Student: The target is immunity protein 51 of a polymorphic toxin system: MTADRETFDPLVLIEYDHRPGSYGLLLTDDRMVEVDEAFEAAGQQNGGYGWEAVARSAVRTRAPHLEGRFRYDPEAGMFVAYGDDGAALRELGALLAEAFRDRAALRGLLDAADPDWFD

The starting nanobody, numbered sequentially along its chain, is: EVQLLESGGGEVQPGGSLRLSCAASGFTFGSLIMSWYRQAPGKQREWVSTIYFSGSTDYAESVKGRFTISRDNAKNTLYLQMSSLRAEDTAVYYCARADLFNFTTLERVKPDVWGQGTLVTVKP

This is the structural model for those sequences.
């Protein structure tokens, strides 16, 4: 089965060669800057940690069946979710891509997030 | 030009320690995955350890608790501290990088740059 980048754009889902069956869902800061205004309006920092907060919010409010099916490993310049459940990571990717493309959806996720997730 | 150069290999007794270095040139660590692999005579190259962009680390089960991967971004150098060495650790050790910006969705991320290797021999 072939999936292309546009299914999850701007996120990228990769498989690690050194751990076959392990996947990473990635978003990089060169794409995050495209939605800086939404984070500023919400009073939150845009970056890998900020997108982890968005992901946690999306899981809690929109897709609770994903809880516990992957882990996060971001840093300031990159959001990462990883695990061996590729289907769950694909679902998360779709949710985050939707938020990236729909500023109202992104703002709703930011507003619903636990403030403690940003720090 | 992008290059990786390993050093620090040598001969060691069982239970001994070695520290491998991998000097990178032509690029800086950033959104890259850096790894060590090894290849014993007559065997396929196998993954040893990875340090991710975030600084998080991962290890093959056979070396977990004995090997430590690290990097020094200011020196553009990757390290592998090996301890409690065993005869089965004898291999040529390679450092490798994989550039996360060069992959599309659902690709298997493979190293795109390899060093030439450094030999580690653990006496029987």
């Amino acid at each position: 089965m072939t999936a292309d980048r546009e299914t999850f754009d701007p996120l990228v889902l990769i498989e690690y060669d050194h751990r076959p069956g392990s996947y990473g869902l990635l978003l990089t800061d060169d794409r995050m800057v495209e939605v800086d205004e939404a984070f500023e309006a919400a009073g939150q920092q845009n970056g890998g940690y900020g997108w982890e907060a968005v992901a946690r919010s999306a899981v809690r409010t929109r897709a609770p069946h994903l809880e516990g099916r992957f882990r996060y490993d971001p840093e300031a310049g990159m959001f990462v979710a990883y695990g061996d459940d590729g289907a769950a990571l694909r679902e998360l990717g779709a949710l985050l891509a939707e938020a990236f493309r729909d500023r109202a959806a992104l703002r709703g996720l930011l507003d619903a997030a636990d403030p403690d997730w940003f720090d | 030009e992008v290059q990786l150069l390993e050093s620090g290999g040598g001969e060691v007794q069982p239970g001994g320690s070695l520290r491998l270095s991998c000097a990178a040139s032509g690029f800086t660590f950033g959104s890259l995955i850096m790894s060590w692999y090894r290849q014993a005579p007559g065997k396929q190259r196998e993954w040893v350890s990875t340090i991710y962009f975030s600084g998080s680390t991962d290890y093959a089960e056979s070396v977990k608790g004995r090997f430590t991967i690290s990097r020094d971004n200011a020196k553009n150098t990757l390290y592998l501290q090996m301890s409690s060495l065993r005869a089965e650790d004898t291999a040529v050790y390679y450092c490798a990088r994989a550039d996360l910006f060069n992959f599309t969705t659902l690709e298997r991320v493979k190293p795109d740059v390899w060093g030439q290797g450094t030999l580690v021999t653990v006496k029987p």

Tutor: All structures and binding outcomes here are computed predictions, not measurements.

Student: Binder S31 grazes target M78, while R108 in CDR3 forms salt bridges with target E15 and D17 and touches P20. Would the S31D, R108T mutant outcompete the starting design?

Tutor: No, plausibly it would lose badly, so the start remains the baseline. There is no reliable pose to show which mutation is responsible.

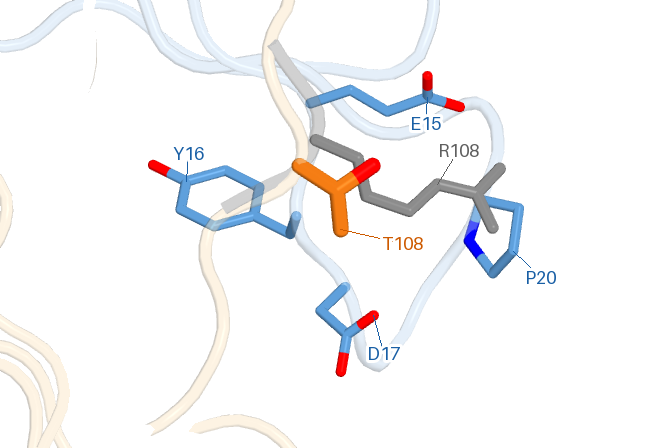
R108T near target E15, Y16, D17 and P20, with the old side chain gray, the new one orange and target residues blue. These views use one predicted model apiece and draw its polar contacts as dashes; the discussion ignores those that don't recur across predictions.

Student: Binder F53 in CDR2 rests against target E75 and M78, and T104 in CDR3 skims target R5 and V12 to I14. Does the F53L, T104M mutant hold on more tightly?

Tutor: Seemingly not; its predicted grip loosens. Its placement is uncertain, but leucine may cover that patch less well than an aromatic ring.

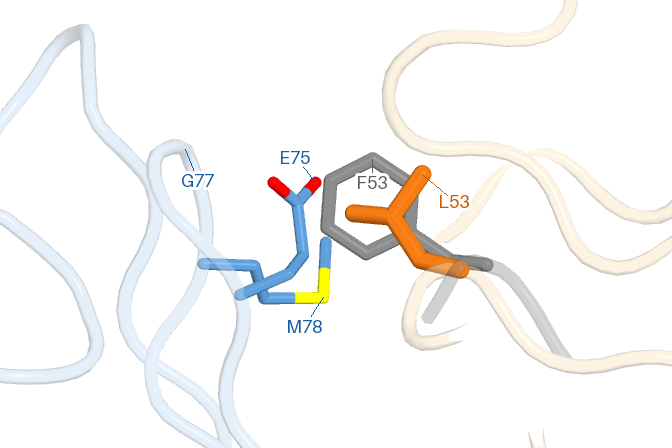
F53L near target E75, G77 and M78.

Student: In CDR3, F101 contacts target T28, and T105 contacts target F8 and L13. Describe the predicted consequence of F101R with T105D.

Tutor: Improvement, and this becomes the baseline. R101 forms salt bridges with target D29 and E75, hydrogen-bonds to the G77 backbone and touches M78. D105 meets target V12 and hydrogen-bonds to the L13 backbone. Arginine probably suits its acidic neighbours, though either mutation could supply the gain.

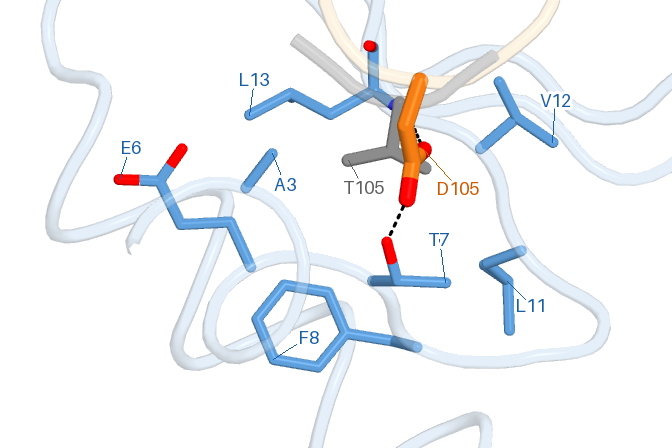
T105D near target F8, V12 and L13.

Student: Binder D58 in CDR2 has a salt bridge with target R19, and D105 has that backbone bond. Should the D58E, D105V mutant bind worse than the baseline?

Tutor: Yes, it is predicted to be far worse, with no dependable pose. Valine's side chain cannot hydrogen-bond, and the longer glutamate may fit target R19 poorly.

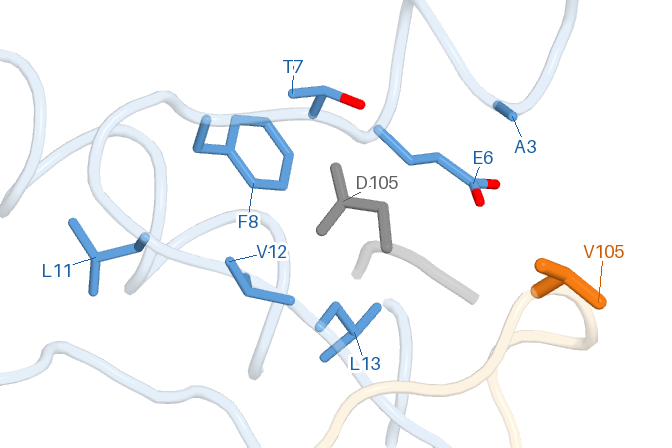
D105V laid onto the baseline pose, near target F8, V12 and L13.

Student: Binder Y52 in CDR2 touches target Y16, H18 and D73, hydrogen-bonding to H18. F53 now covers target D73 to E75, M78 and V80. Does Y52R with F53N weaken binding?

Tutor: Yes, in the prediction it does. R52 hydrogen-bonds to target Y16 and touches D73 and Y82, while N53 only bonds to the target's P74 backbone. Binder R101 also loses its bridge to target E75. The new polar contacts apparently cannot replace two rings.

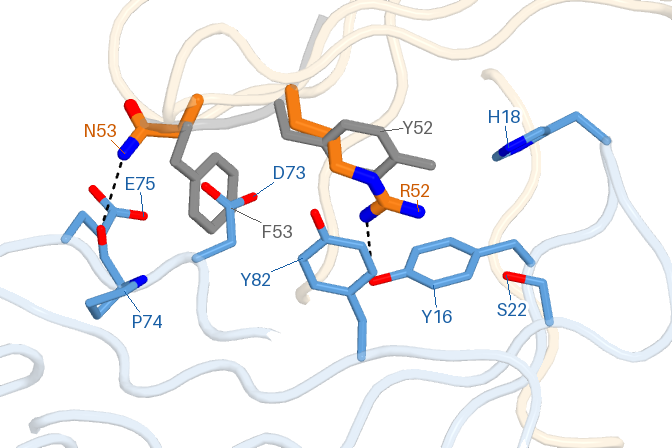
F53N and Y52R near target Y16, H18, D73, P74 and Y82.

Student: Binder Y59 makes a backbone hydrogen bond to target R19, and L100 in CDR3 lies against target L26 and M78. Predict the consequence of Y59D with L100Q for engagement.

Tutor: Probably weaker engagement. The geometry is unresolved, but polar glutamine may be a poor match for those hydrophobic strand residues.

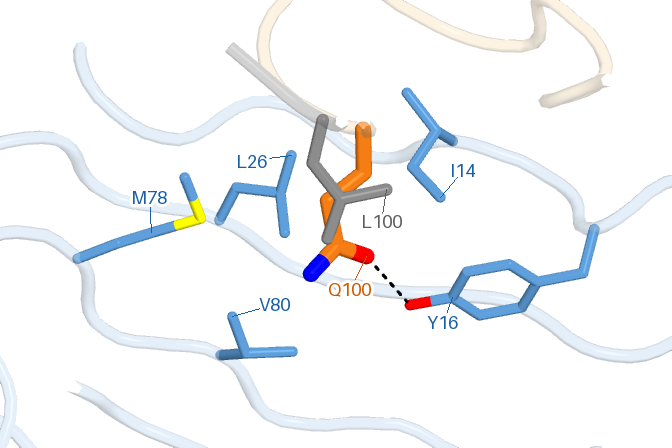
L100Q near target I14, Y16, L26, M78 and V80.

Student: Binder Y52 sits against target Y16 and H18, and L106 pairs backbones with target L13. Would the Y52V, L106K mutant outcompete the baseline?

Tutor: No, plausibly it would lose by a wide margin. No clear pose emerges; valine may be too small to replace tyrosine, though the lysine could also hurt.

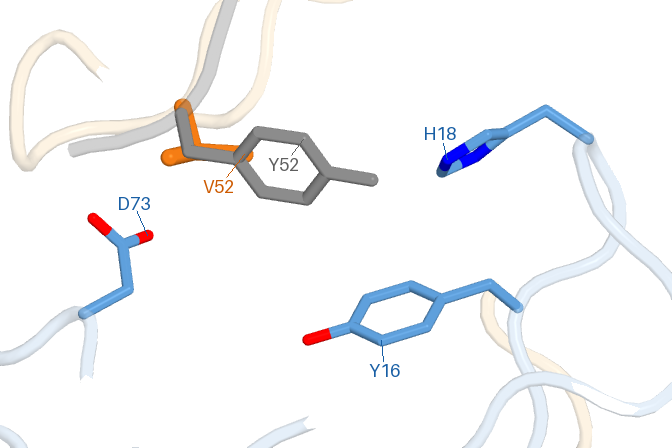
Y52V laid onto the baseline pose, near target Y16, H18 and D73.

Student: Binder D58 pairs with target R19, while V109 touches target I14 and shares backbone bonds with E15 and D17. Does the D58Y, V109N mutant hold on more tightly?

Tutor: Seemingly not; its modelled grip loosens greatly. Without a trustworthy structure, I can only suspect the lost charge, the lost hydrophobic contact, or both.

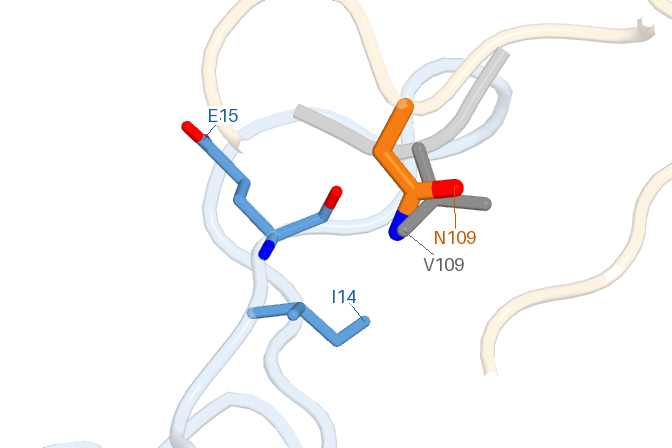
V109N laid onto the baseline pose, near target I14 and E15.

Student: Binder E107 in CDR3 pairs backbones with target E15. What is the predicted effect of E107T?

Tutor: None. It fares about the same, so the baseline keeps E107. Threonine preserves the backbone bond, which may explain the tolerance.

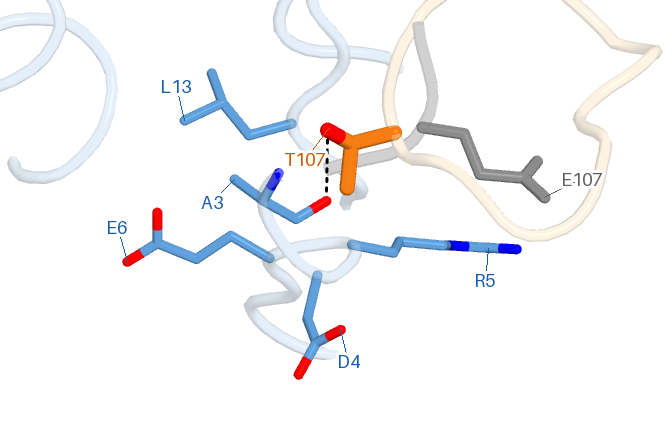
E107T near target R5, E6 and L13.

Student: Binder Y52 hydrogen-bonds to target H18, and R108 bridges target E15 and D17. Predict what Y52K with R108T does to engagement.

Tutor: Probably much weaker engagement, with no settled pose. Every mutant replacing Y52 has fallen behind, suggesting that its ring matters, although each carries a second mutation.

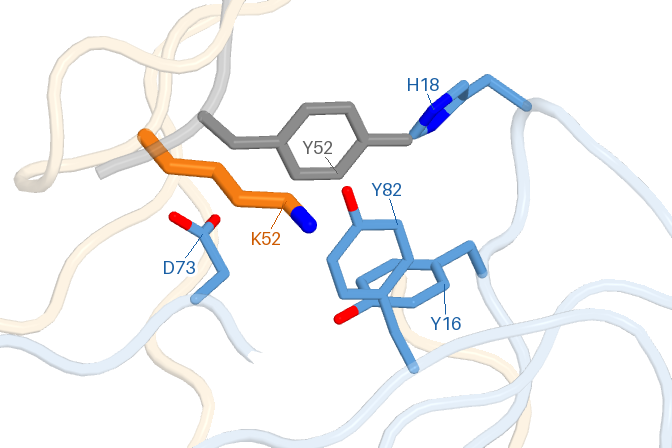
Y52K near target Y16, H18, D73 and Y82.

Student: In this baseline, binder S31 hydrogen-bonds to target E75, and D105 to the target's L13 backbone. Does S31T with D105L weaken binding?

Tutor: Yes, it is expected to. T31 still touches target E75, and L105 touches target R5 and V12, but both hydrogen bonds disappear, a likely source of the decline.

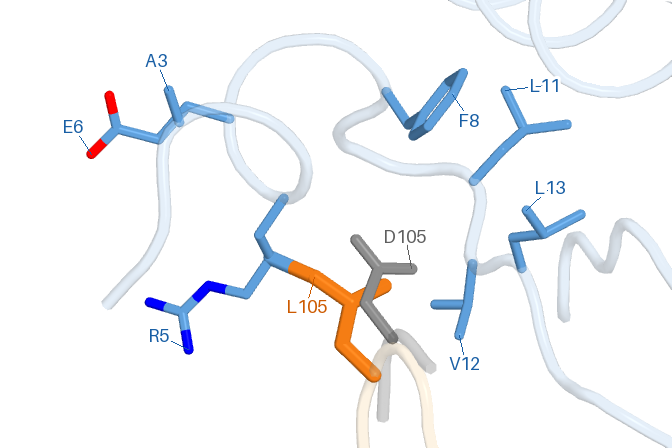
D105L near target R5, V12 and L13.

Student: Binder T104 brushes target V12 to I14, and R108 pairs with target E15 and D17. What do you predict for engagement with T104F and R108Y?

Tutor: It is probably far weaker. Two bulky rings may be hard to accommodate along this strand, but there are no reliable contacts to confirm that.

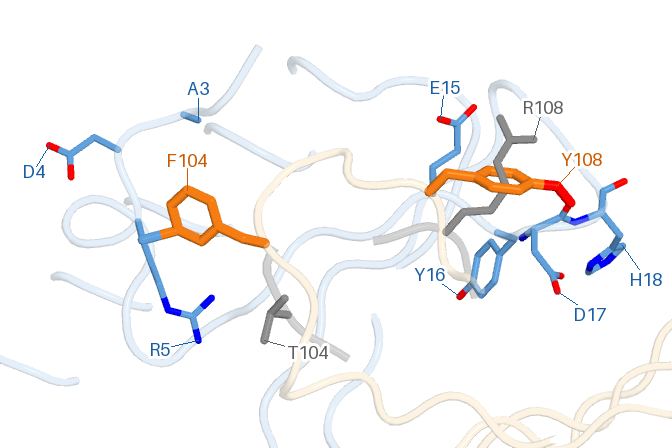
R108Y and T104F near target R5, E15 and D17.

Student: Binder I33 in CDR1 has no consistent contact here, while D105 meets target V12 and L13. Would the I33R, D105F mutant outcompete the baseline?

Tutor: No, plausibly it would lose heavily, and its pose is uncertain. Valine, leucine and phenylalanine at 105 all accompany losses, hinting at a polar preference, though none is tested alone.

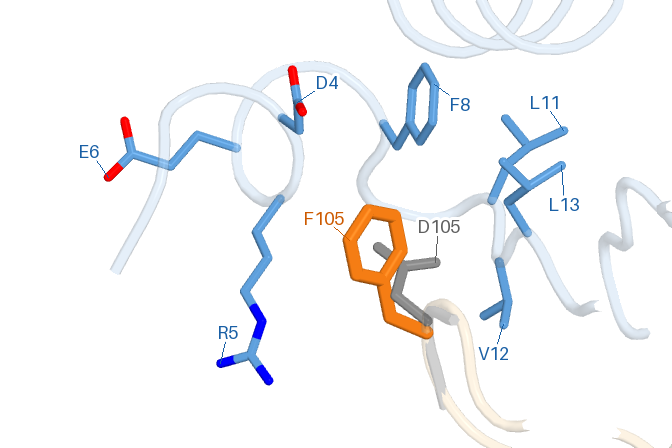
D105F near target R5, F8, V12 and L13.

Student: Binder S56 in CDR2 only just reaches target Y82. Does the S56R mutant hold on more tightly?

Tutor: Seemingly yes, and that prediction makes it the baseline. R56 lies against target Y82 and forms a salt bridge with D73. Its reach and charge apparently outweigh some contacts lost by binder Y52 and F53.

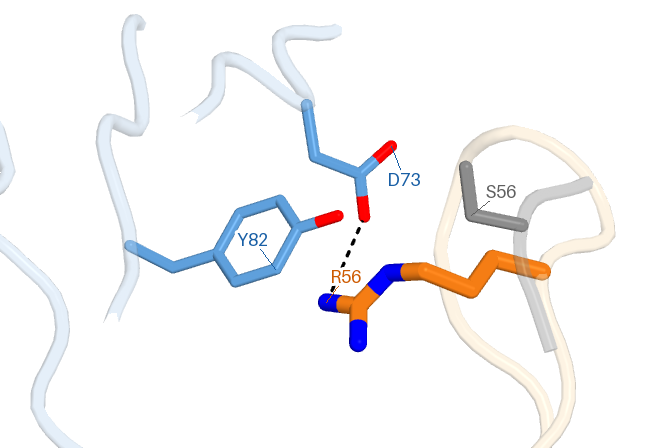
S56R near target D73 and Y82.

Student: Binder S54 hydrogen-bonds to target D73, and E107 pairs backbones with target E15. Give me a verdict on the predicted consequence of S54R with E107T.

Tutor: Improvement, so both join the baseline. R54 forms a salt bridge with target E52, touches Y49 and P74, and keeps the backbone bond to D73. T107 adds contacts with target L13 and I14, although binder D105 and L106 lose their bonds to L13, and R56 its bridge. Since E107T alone looks neutral on an earlier baseline, S54R is the likelier contributor.

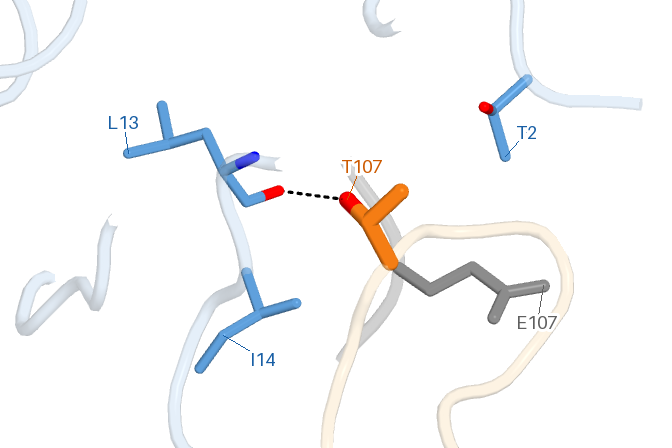
E107T near target T2, L13 and I14.

Student: Binder L32 in CDR1 makes no lasting contact, and R108 now bridges only target D17. Should the L32N, R108I mutant bind worse than the baseline?

Tutor: No, it is predicted to bind better, and both mutations stay. I108 touches target D17, N32 still lacks a stable contact, and R101 bridges target E75 again. These contacts don't clearly explain the gain, but the charge at 108 appears dispensable here.

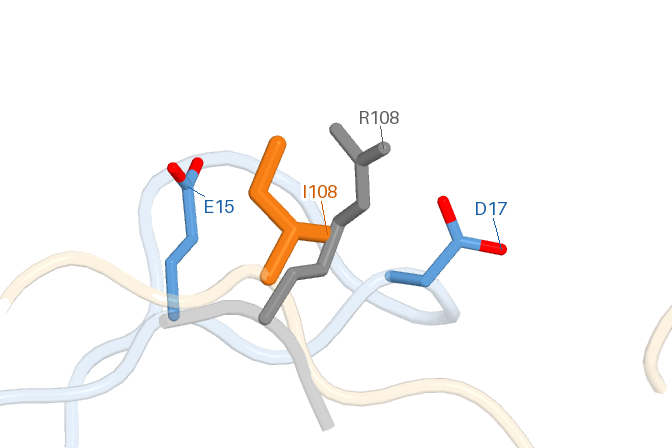
R108I near target E15 and D17.

Student: Which design is best overall?

Tutor: That mutant, predicted to bind far better than the start, with a confidently modelled interface. It carries L32N, S54R, S56R, F101R, T105D, E107T and R108I: EVQLLESGGGEVQPGGSLRLSCAASGFTFGSNIMSWYRQAPGKQREWVSTIYFRGRTDYAESVKGRFTISRDNAKNTLYLQMSSLRAEDTAVYYCARADLRNFTDLTIVKPDVWGQGTLVTVKP

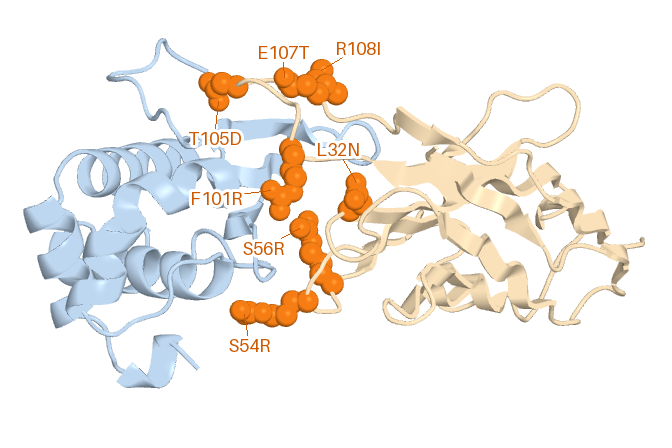
The final complex, with the target pale blue, the binder pale orange and side chains that differ from the start as orange spheres.

Student: What does this target want from a binder?

Tutor: The predictions favor arginines facing its acidic residues. In the final model, binder R54 pairs with target E52, R56 with D73, and R101 with D29 and E75, though only S56R shows a gain by itself. Binder D58 supplies the opposite charge for target R19.

They also favor aromatic rings at binder 52 and 53, against target Y16 and M78, and hydrophobic side chains at 100 and 109, against target L26 and I14. Binder 107 and 109 pair backbones with target E15 and D17, with glutamate or threonine acceptable at 107.

Mostly on the evidence of paired mutations, they discourage replacing those rings or D58, making 100 or 109 polar, and putting a hydrophobic residue at 105.